Target, a DUF5659 domain-containing protein from Katanobacteria: MRDTNKKYETQNLNLAGALHTKGCTLIDFTKNPDSKITFIFDHYVDCKEYEKQWLLNTLEVKAFEYSQSLKLMKGVLYGDR

Starting antibody Fv, numbered sequentially along each chain: VH: EVQLVESGGGLVQPGGSLRLSCAASEFTVSDYIMSWVRQAPGKGLEWVSVIFKSGATLYADSVKGRFTISRDSSKNTLYLQMNSLRAEDTAVYYCARGTYSRSFDYWGQGTLVTVSS VL: DIQMTQPPSPLFASVGDRVTITCRASQSINKNLAWYQQKPGKAPKLLIYKASTLQSGVPSRFSGSGSETEFTLTISSLQPDDFATYYCQQGYSLKLTFGQGTKVEIK

The two are predicted to dock like this:
Amino acid sequence: MRDTNKKYETQNLNLAGALHTKGCTLIDFTKNPDSKITFIFDHYVDCKEYEKQWLLNTLEVKAFEYSQSLKLMKGVLYGDR
Amino acid sequence: EVQLVESGGGLVQPGGSLRLSCAASEFTVSDYIMSWVRQAPGKGLEWVSVIFKSGATLYADSVKGRFTISRDSSKNTLYLQMNSLRAEDTAVYYCARGTYSRSFDYWGQGTLVTVSS
Amino acid sequence: DIQMTQPPSPLFASVGDRVTITCRASQSINKNLAWYQQKPGKAPKLLIYKASTLQSGVPSRFSGSGSETEFTLTISSLQPDDFATYYCQQGYSLKLTFGQGTKVEIK
Repeated sequence: MRDTNKKYETQNLNLAGALHTKGCTLIDFTKNPDSKITFIFDHYVDCKEYEKQWLLNTLEVKAFEYSQSLKLMKGVLYGDR
Repeated sequence: EVQLVESGGGLVQPGGSLRLSCAASEFTVSDYIMSWVRQAPGKGLEWVSVIFKSGATLYADSVKGRFTISRDSSKNTLYLQMNSLRAEDTAVYYCARGTYSRSFDYWGQGTLVTVSS
Repeated sequence: DIQMTQPPSPLFASVGDRVTITCRASQSINKNLAWYQQKPGKAPKLLIYKASTLQSGVPSRFSGSGSETEFTLTISSLQPDDFATYYCQQGYSLKLTFGQGTKVEIK
């Protein structure tokens, strides 16, 4: 809870899946006027470090766990249909 | 002290409807992740629905399309509208306050819903 | 959905025993696990969150450990007040799930 006043946000589904796989907790989401979803994560400092690794193409995740995290994030996009 | 008080449970026939209320004190419901969790008699706990701070909602597959979670900030109250009730919906329904670890730190006493002919 | 499995109930124990309750997840949930205690006719009470963090006001004889798929709740010296049912719960996915519970009964 030391980062409770700063939350990490992204509209990038693939990054959101990776953050979730690395253990960042998805604590909220919002639907923007353009129908894109903003994913809101706790663990801001960790999320920023993983974002850096993502942009440098050095972020590693276990393939099966990533596929499951993407399925969960996609479920948010489609309203649990 | 933080309190959650559920009400609105009772006996209802299959296909019927019921609205549960959860009155909160000592905190504002819209500032927290709020959930309904149920427990069938003699059975374990089952998460039912959540409303996030943004107002976004999610439902367990077993209730999706039949139940609607909502809140009223002016009354500081969480609601669960239950439609098309089935016998398997018979349970004690708890209102629970969520944390950012997605655990539940405060629970109400529960309200019993019985769905029976 | 992520399935949470607890060993069969009941677990028989005596006052003073070290009691260990396990919980297994169907996939890695990192450390996003909570433990609850529930007594008959009462609401559940949060004991442990994030696998090992003790909730405020919970006696220090309770502890949690584990990560990924295997987790344990330990009661270092069982007290009369500790006879209850214990549930694990994953907080990793948005749709939360509980284990089926482990009832600790007097031997």

In the starting model, heavy-chain CDR-H2 lay along the target strand carrying Ile27, Asp28 and Phe29, with CDR-H3 beside target Lys7. The light chain met a helical surface that included target His20, Thr21, Ser69 and Leu72. All structures and binding changes here were computed, and none was checked by experiment.

The first variant, light-chain Ser28→Ala with Asn30→Ile, ranked worse than the starting design. Asn30 had hydrogen-bonded to the backbone of target Thr21, which isoleucine's side chain cannot do. Ile30 rested against target Glu65 instead, the pose shifted, and light-chain Tyr92 lost a hydrogen bond to target His20.

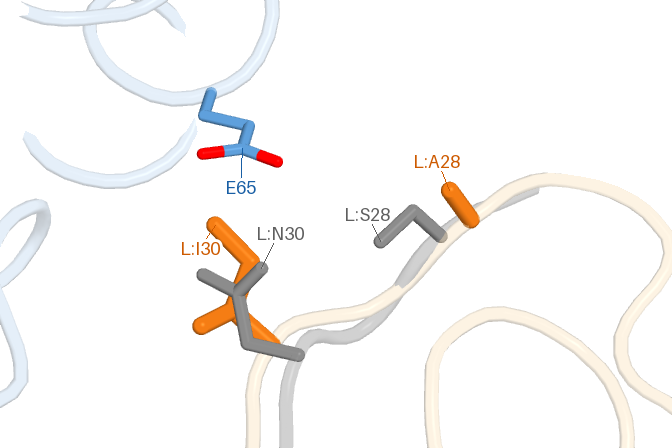
Light-chain Asn30→Ile and Ser28→Ala near target Glu65, with the old binder overlaid on the new pose (old side chains gray, new orange, target residues blue). Throughout, dashed lines are the polar contacts of just the one model drawn; the discussion ignores those that don't recur across predictions.

Heavy-chain Ser54→Ile with Arg102→Leu ranked far lower, and no reliable complex emerged. Ser54 had hydrogen-bonded to target Asp28 and the backbone of target Phe29, whereas Arg102 only grazed the target. Replacing that small hydroxyl with a branched hydrocarbon was the likelier problem.

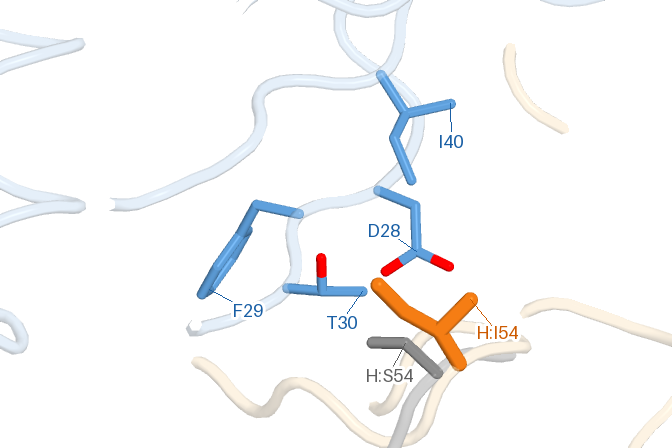
Heavy-chain Ser54→Ile, overlaid on the earlier pose, near target Asp28, Phe29 and Thr30.

Pairing heavy-chain Phe52→Arg with light-chain Gly91→Tyr gave a large predicted loss and an uncertain pose. Phe52 had covered target Ile27, Asp28 and Phe29, a partly greasy patch that may not welcome arginine. Gly91 had no stable contact, but might have lacked room for a ring.

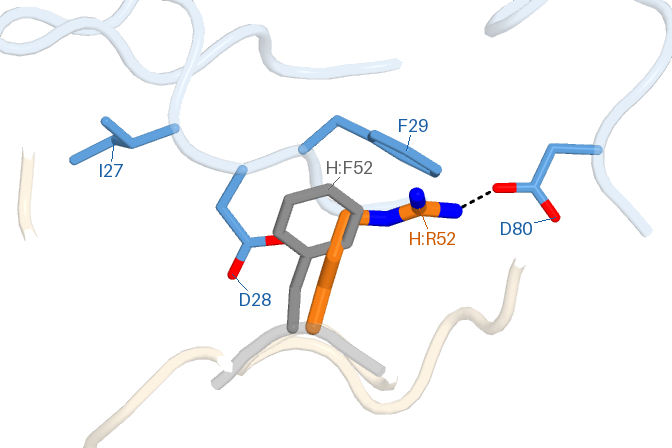
Heavy-chain Phe52→Arg beside target Ile27, Asp28 and Phe29.

Heavy-chain Ala56→Val with Tyr100→Leu ranked much worse, and the antibody could not be placed reliably. Ala56 had sat against target Phe29, where a branched side chain might crowd the strand. Leucine also offered less reach than Tyr100, which had touched target Met1, Lys7 and Ile27.

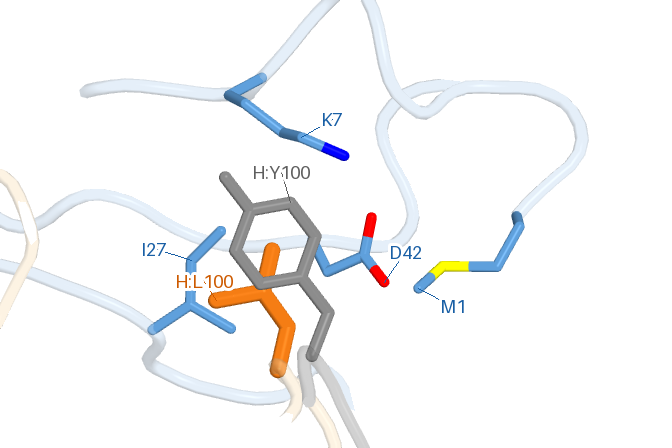
Heavy-chain Tyr100→Leu, overlaid on the earlier pose, near target Met1, Lys7, Ile27 and Asp42.

Light-chain Gly91→Val with Ser93→Met was predicted to diminish binding sharply. Met93 lay against target Leu72 as serine had, and Val91 made no lasting contact. Light-chain Lys50 even gained a salt bridge to target Asp42, so the contacts did not explain the loss.

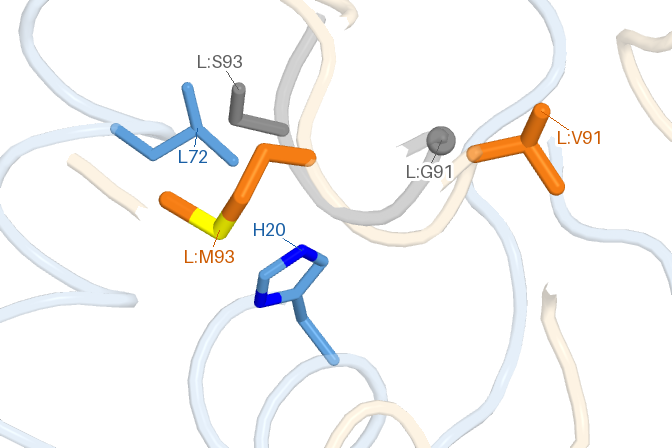
Light-chain Ser93→Met and Gly91→Val near target His20 and Leu72.

Light-chain Gln27→Glu with Tyr92→Asn ranked lower. Tyr92 had leaned on target His20 and hydrogen-bonded to both it and target Ser69. Asparagine kept only the bond from its own backbone to His20, probably being too short for the rest. Glu27 also drew back from target Gln68.

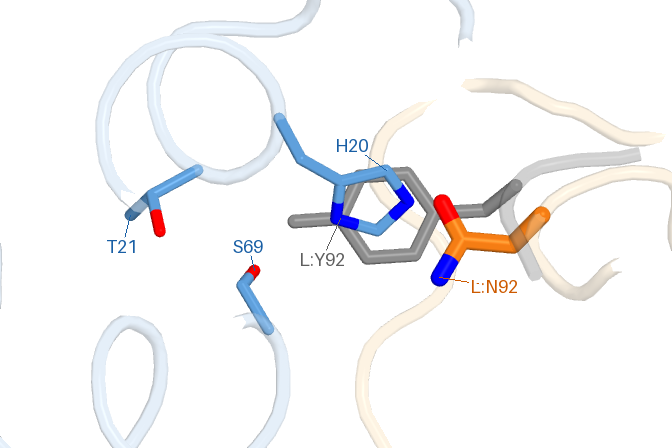
Light-chain Tyr92→Asn near target His20, Thr21 and Ser69.

Combining light-chain Tyr92→Asn with heavy-chain Phe52→Tyr ranked far worse and left the pose unresolved. The previous variant had still docked with Asn92, hinting that an added hydroxyl at heavy-chain 52 fitted poorly against the target strand.

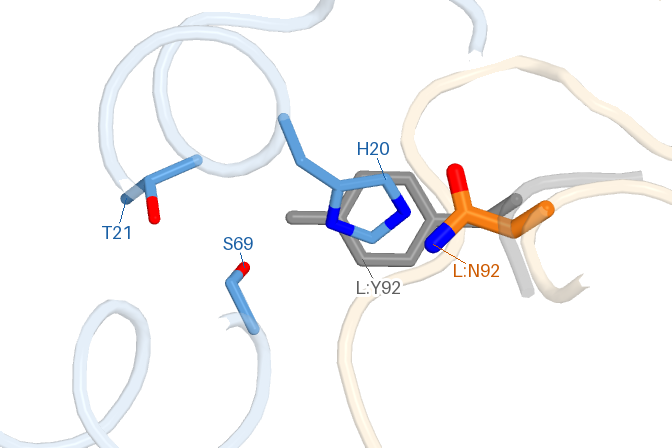
Light-chain Tyr92→Asn, from the variant with heavy-chain Phe52→Tyr, beside target His20, Thr21 and Ser69.

Light-chain Tyr92→Lys with Leu94→Phe brought a predicted loss. Lysine kept the backbone bond and packing at target His20, but not tyrosine's side-chain hydrogen bonds. Phe94 added target Leu72 to its contacts with target Leu26 and Val76, yet this wider nonpolar contact apparently did not compensate.

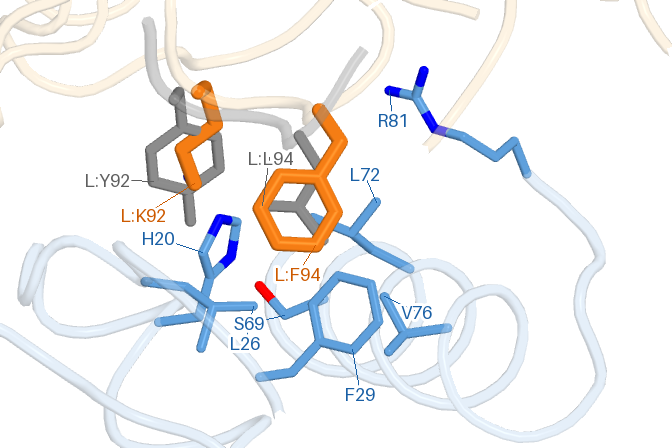
Light-chain Leu94→Phe and Tyr92→Lys among target His20, Leu26, Ser69, Leu72 and Val76.

Heavy-chain Ser54→His with Tyr59→Thr ranked much lower, with no trustworthy pose. Tyr59 had only brushed target Asp80. Histidine can form hydrogen bonds, but its ring probably could not reproduce serine's close fit at target Asp28 and Phe29.

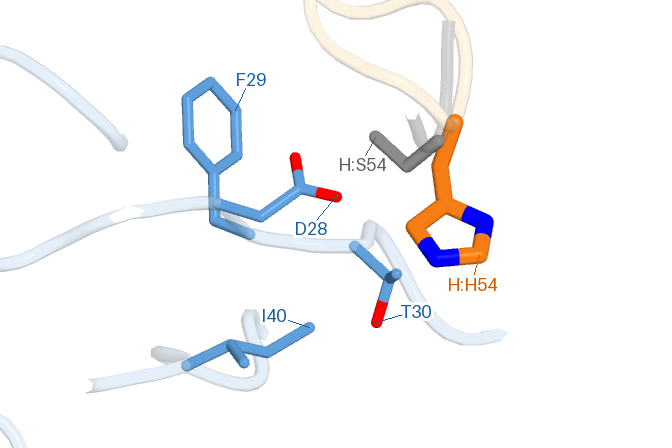
Heavy-chain Ser54→His near target Asp28, Phe29 and Thr30.

Heavy-chain Tyr59→Phe with light-chain Ser93→Arg produced a steep predicted loss and no dependable complex. The first swap merely removed a hydroxyl from a marginal contact. The second put a long, charged side chain where serine had touched nonpolar target Leu72, and seemed the likelier cause.

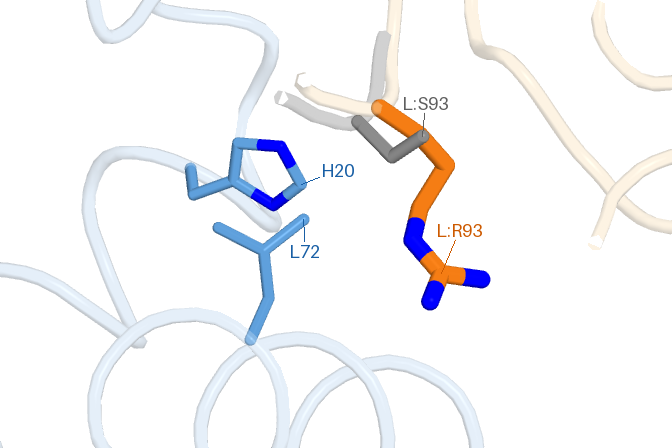
Light-chain Ser93→Arg near target His20 and Leu72.

Heavy-chain Ile33→Arg with light-chain Ser93→Met ranked far worse, again without a settled pose. Ile33 had lightly touched target Ile27, so arginine may have forced charge into a nonpolar spot. Met93 had already appeared in another poorly ranked variant, leaving either swap suspect.

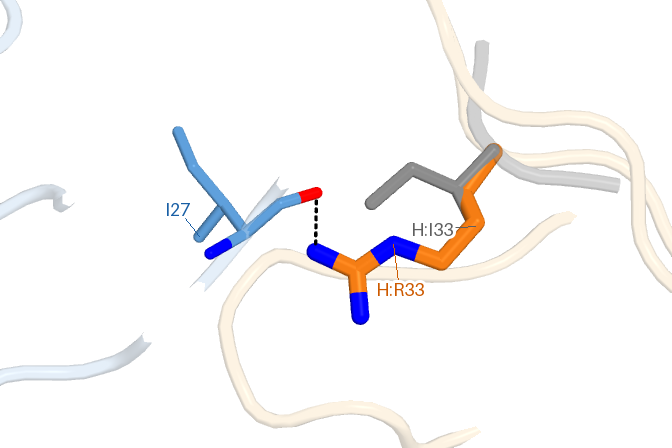
Heavy-chain Ile33→Arg beside target Ile27.

Heavy-chain Ser54→Ala with light-chain Leu94→Ala was predicted to diminish binding greatly, and docking became unreliable. These swaps removed the hydroxyl facing target Asp28 and most of the side chain touching target Leu26 and Val76. Small size alone may not have sufficed at heavy-chain 54.

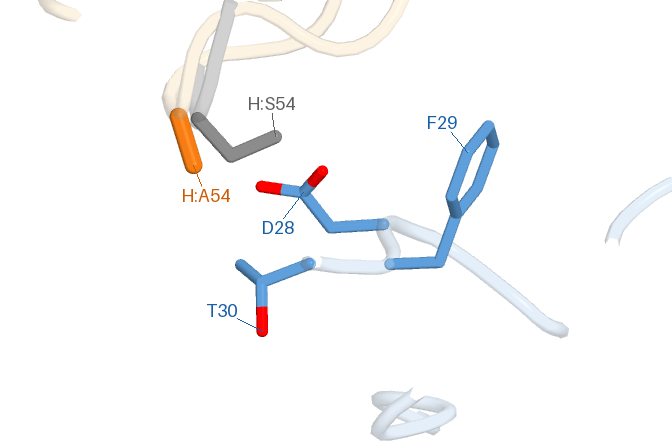
Heavy-chain Ser54→Ala, overlaid on the earlier pose, near target Asp28, Phe29 and Thr30.

Heavy-chain Leu58→Phe with light-chain Tyr92→His ranked far lower and yielded no credible pose. Leu58 had rested on target Phe29, where a rigid ring might not fit. Histidine, though aromatic, probably lacked tyrosine's reach between target His20 and Ser69.

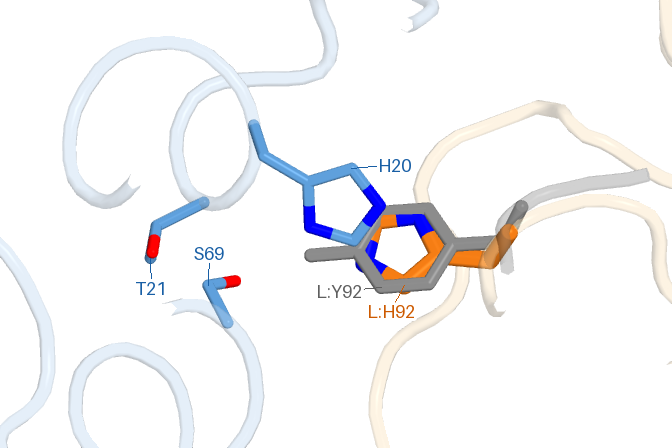
Light-chain Tyr92→His near target His20, Thr21 and Ser69.

Heavy-chain Ala56→Asn with Tyr100→Glu ranked better and became the working design. Asn56 stayed against target Phe29 and added a hydrogen bond to its backbone. Glu100 gave up target Met1 but kept Ile27, and formed a salt bridge with target Lys7, despite the like charge of target Asp42 nearby. Either new polar contact could have contributed.

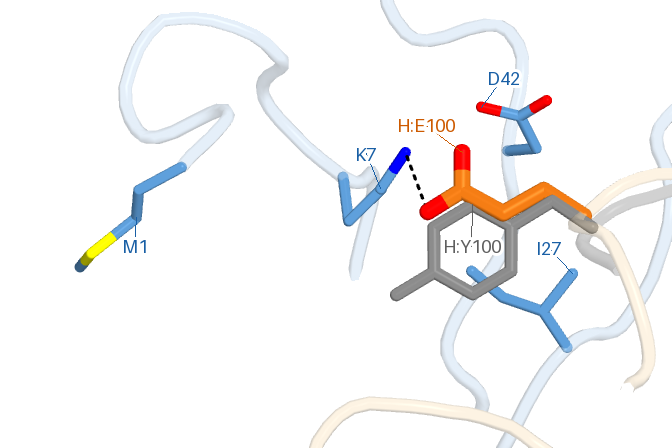
Heavy-chain Tyr100→Glu among target Met1, Lys7, Ile27 and Asp42.

On that background, heavy-chain Phe52→Leu with Arg102→Leu gave a predicted gain, and both swaps were kept. Leu52 released target Ile27 but still covered target Asp28 and Phe29, while Leu102 settled against target Thr25. Light-chain Tyr92 and Leu94 gained contacts with target Leu72 and Phe29, respectively, so the interface may have seated better despite losing a few others. Leu102's presence here also pointed to Ile54 as the trouble in their earlier pairing.

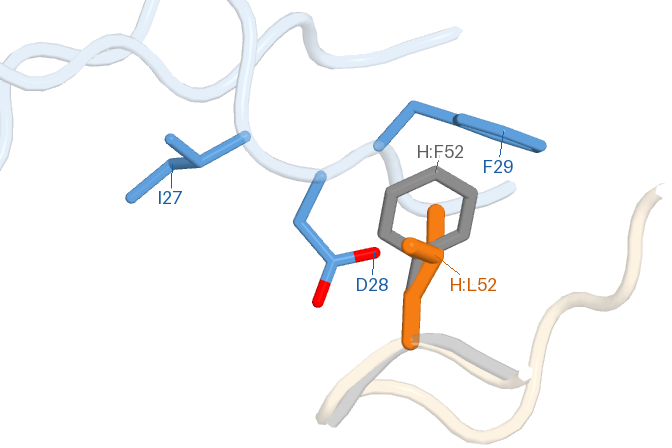
Heavy-chain Phe52→Leu beside target Ile27, Asp28 and Phe29.

Heavy-chain Asn56→Ser with Leu58→Met ranked higher than the working design and replaced it. Serine preserved both the packing on target Phe29 and the bond to its backbone. Flexible Met58 reached that residue, which Leu58 by then only skimmed. This may have outweighed losing the salt bridge from heavy-chain Lys64 to target Asp80 and Leu102's contact with target Thr25.

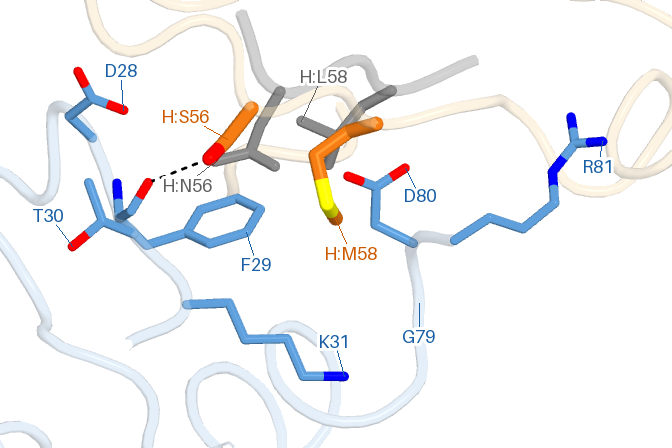
Heavy-chain Asn56→Ser and Leu58→Met near target Phe29, Gly79 and Asp80.

Heavy-chain Ser56→Met with Glu100→Leu ranked worse than the updated working design. Met56 touched target Phe29 and Lys31 but lost the hydrogen bond. Leu100 lay against target Ile27 and Asp42, removing the like-charge pairing but also the salt bridge to target Lys7. Extra nonpolar contact seemed a poor trade for these polar interactions.

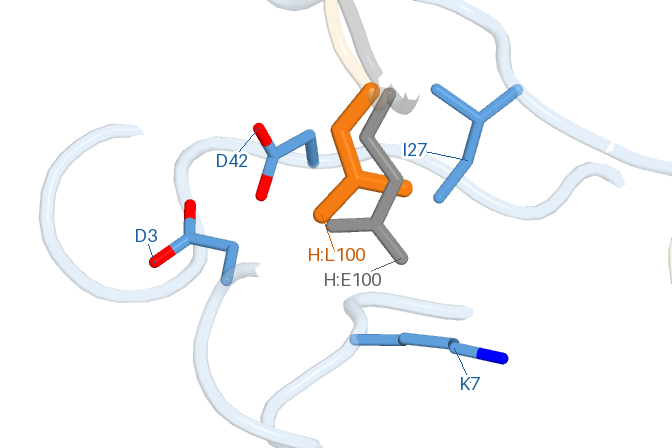
Heavy-chain Glu100→Leu near target Lys7, Ile27 and Asp42.

Heavy-chain Ser56→Thr with light-chain Ser93→Arg ranked far below the working design, with no convincing pose. Threonine kept a hydroxyl but added a branch beside target Phe29. Because Arg93, near target Leu72, had accompanied a similar result before, threonine could not be judged on its own.

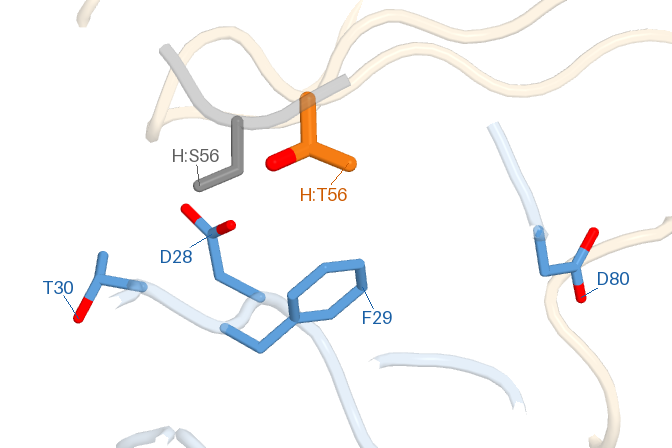
Heavy-chain Ser56→Thr near target Asp28, Phe29 and Thr30.

The best design carried heavy-chain Phe52→Leu, Ala56→Ser, Leu58→Met, Tyr100→Glu and Arg102→Leu, with the light chain unchanged. It ranked far better than the start, and its interface was modelled with confidence.

Final sequence: VH: EVQLVESGGGLVQPGGSLRLSCAASEFTVSDYIMSWVRQAPGKGLEWVSVILKSGSTMYADSVKGRFTISRDSSKNTLYLQMNSLRAEDTAVYYCARGTESLSFDYWGQGTLVTVSS VL: DIQMTQPPSPLFASVGDRVTITCRASQSINKNLAWYQQKPGKAPKLLIYKASTLQSGVPSRFSGSGSETEFTLTISSLQPDDFATYYCQQGYSLKLTFGQGTKVEIK

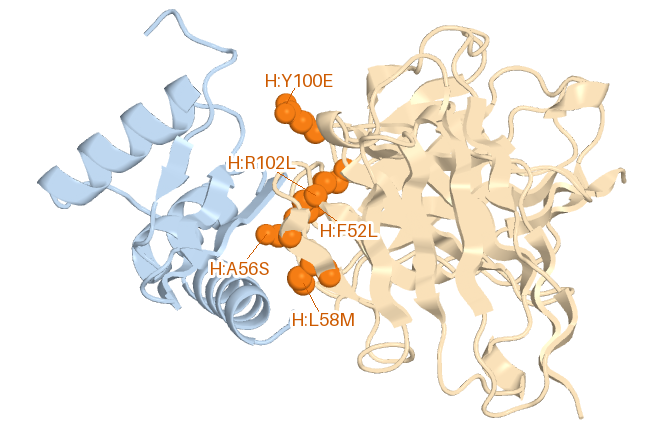
The final complex, with the target pale blue, the binder pale orange and side chains that differ from the start as orange spheres.

Since swaps always came in pairs, the lessons for single positions remained inferences. Along the target's Asp28–Phe29 strand, the predictions favored hydrogen bonding flanked by nonpolar packing: serine at heavy-chain 54, serine or asparagine at 56, leucine at 52 and methionine at 58. They also favored glutamate at heavy-chain 100, facing target Lys7, and accepted leucine at 102.

On the light chain, they favored keeping Asn30 at the backbone of target Thr21, Tyr92 between target His20 and Ser69, small Ser93 against target Leu72, and Leu94 on target Leu26 and Phe29. They argued against replacing heavy-chain Ser54 or light-chain Tyr92, enlarging light-chain Gly91 or Ser93, putting arginine at heavy-chain 33 or 52, and exchanging the polar contacts at heavy-chain 56 and 100 for hydrophobic bulk.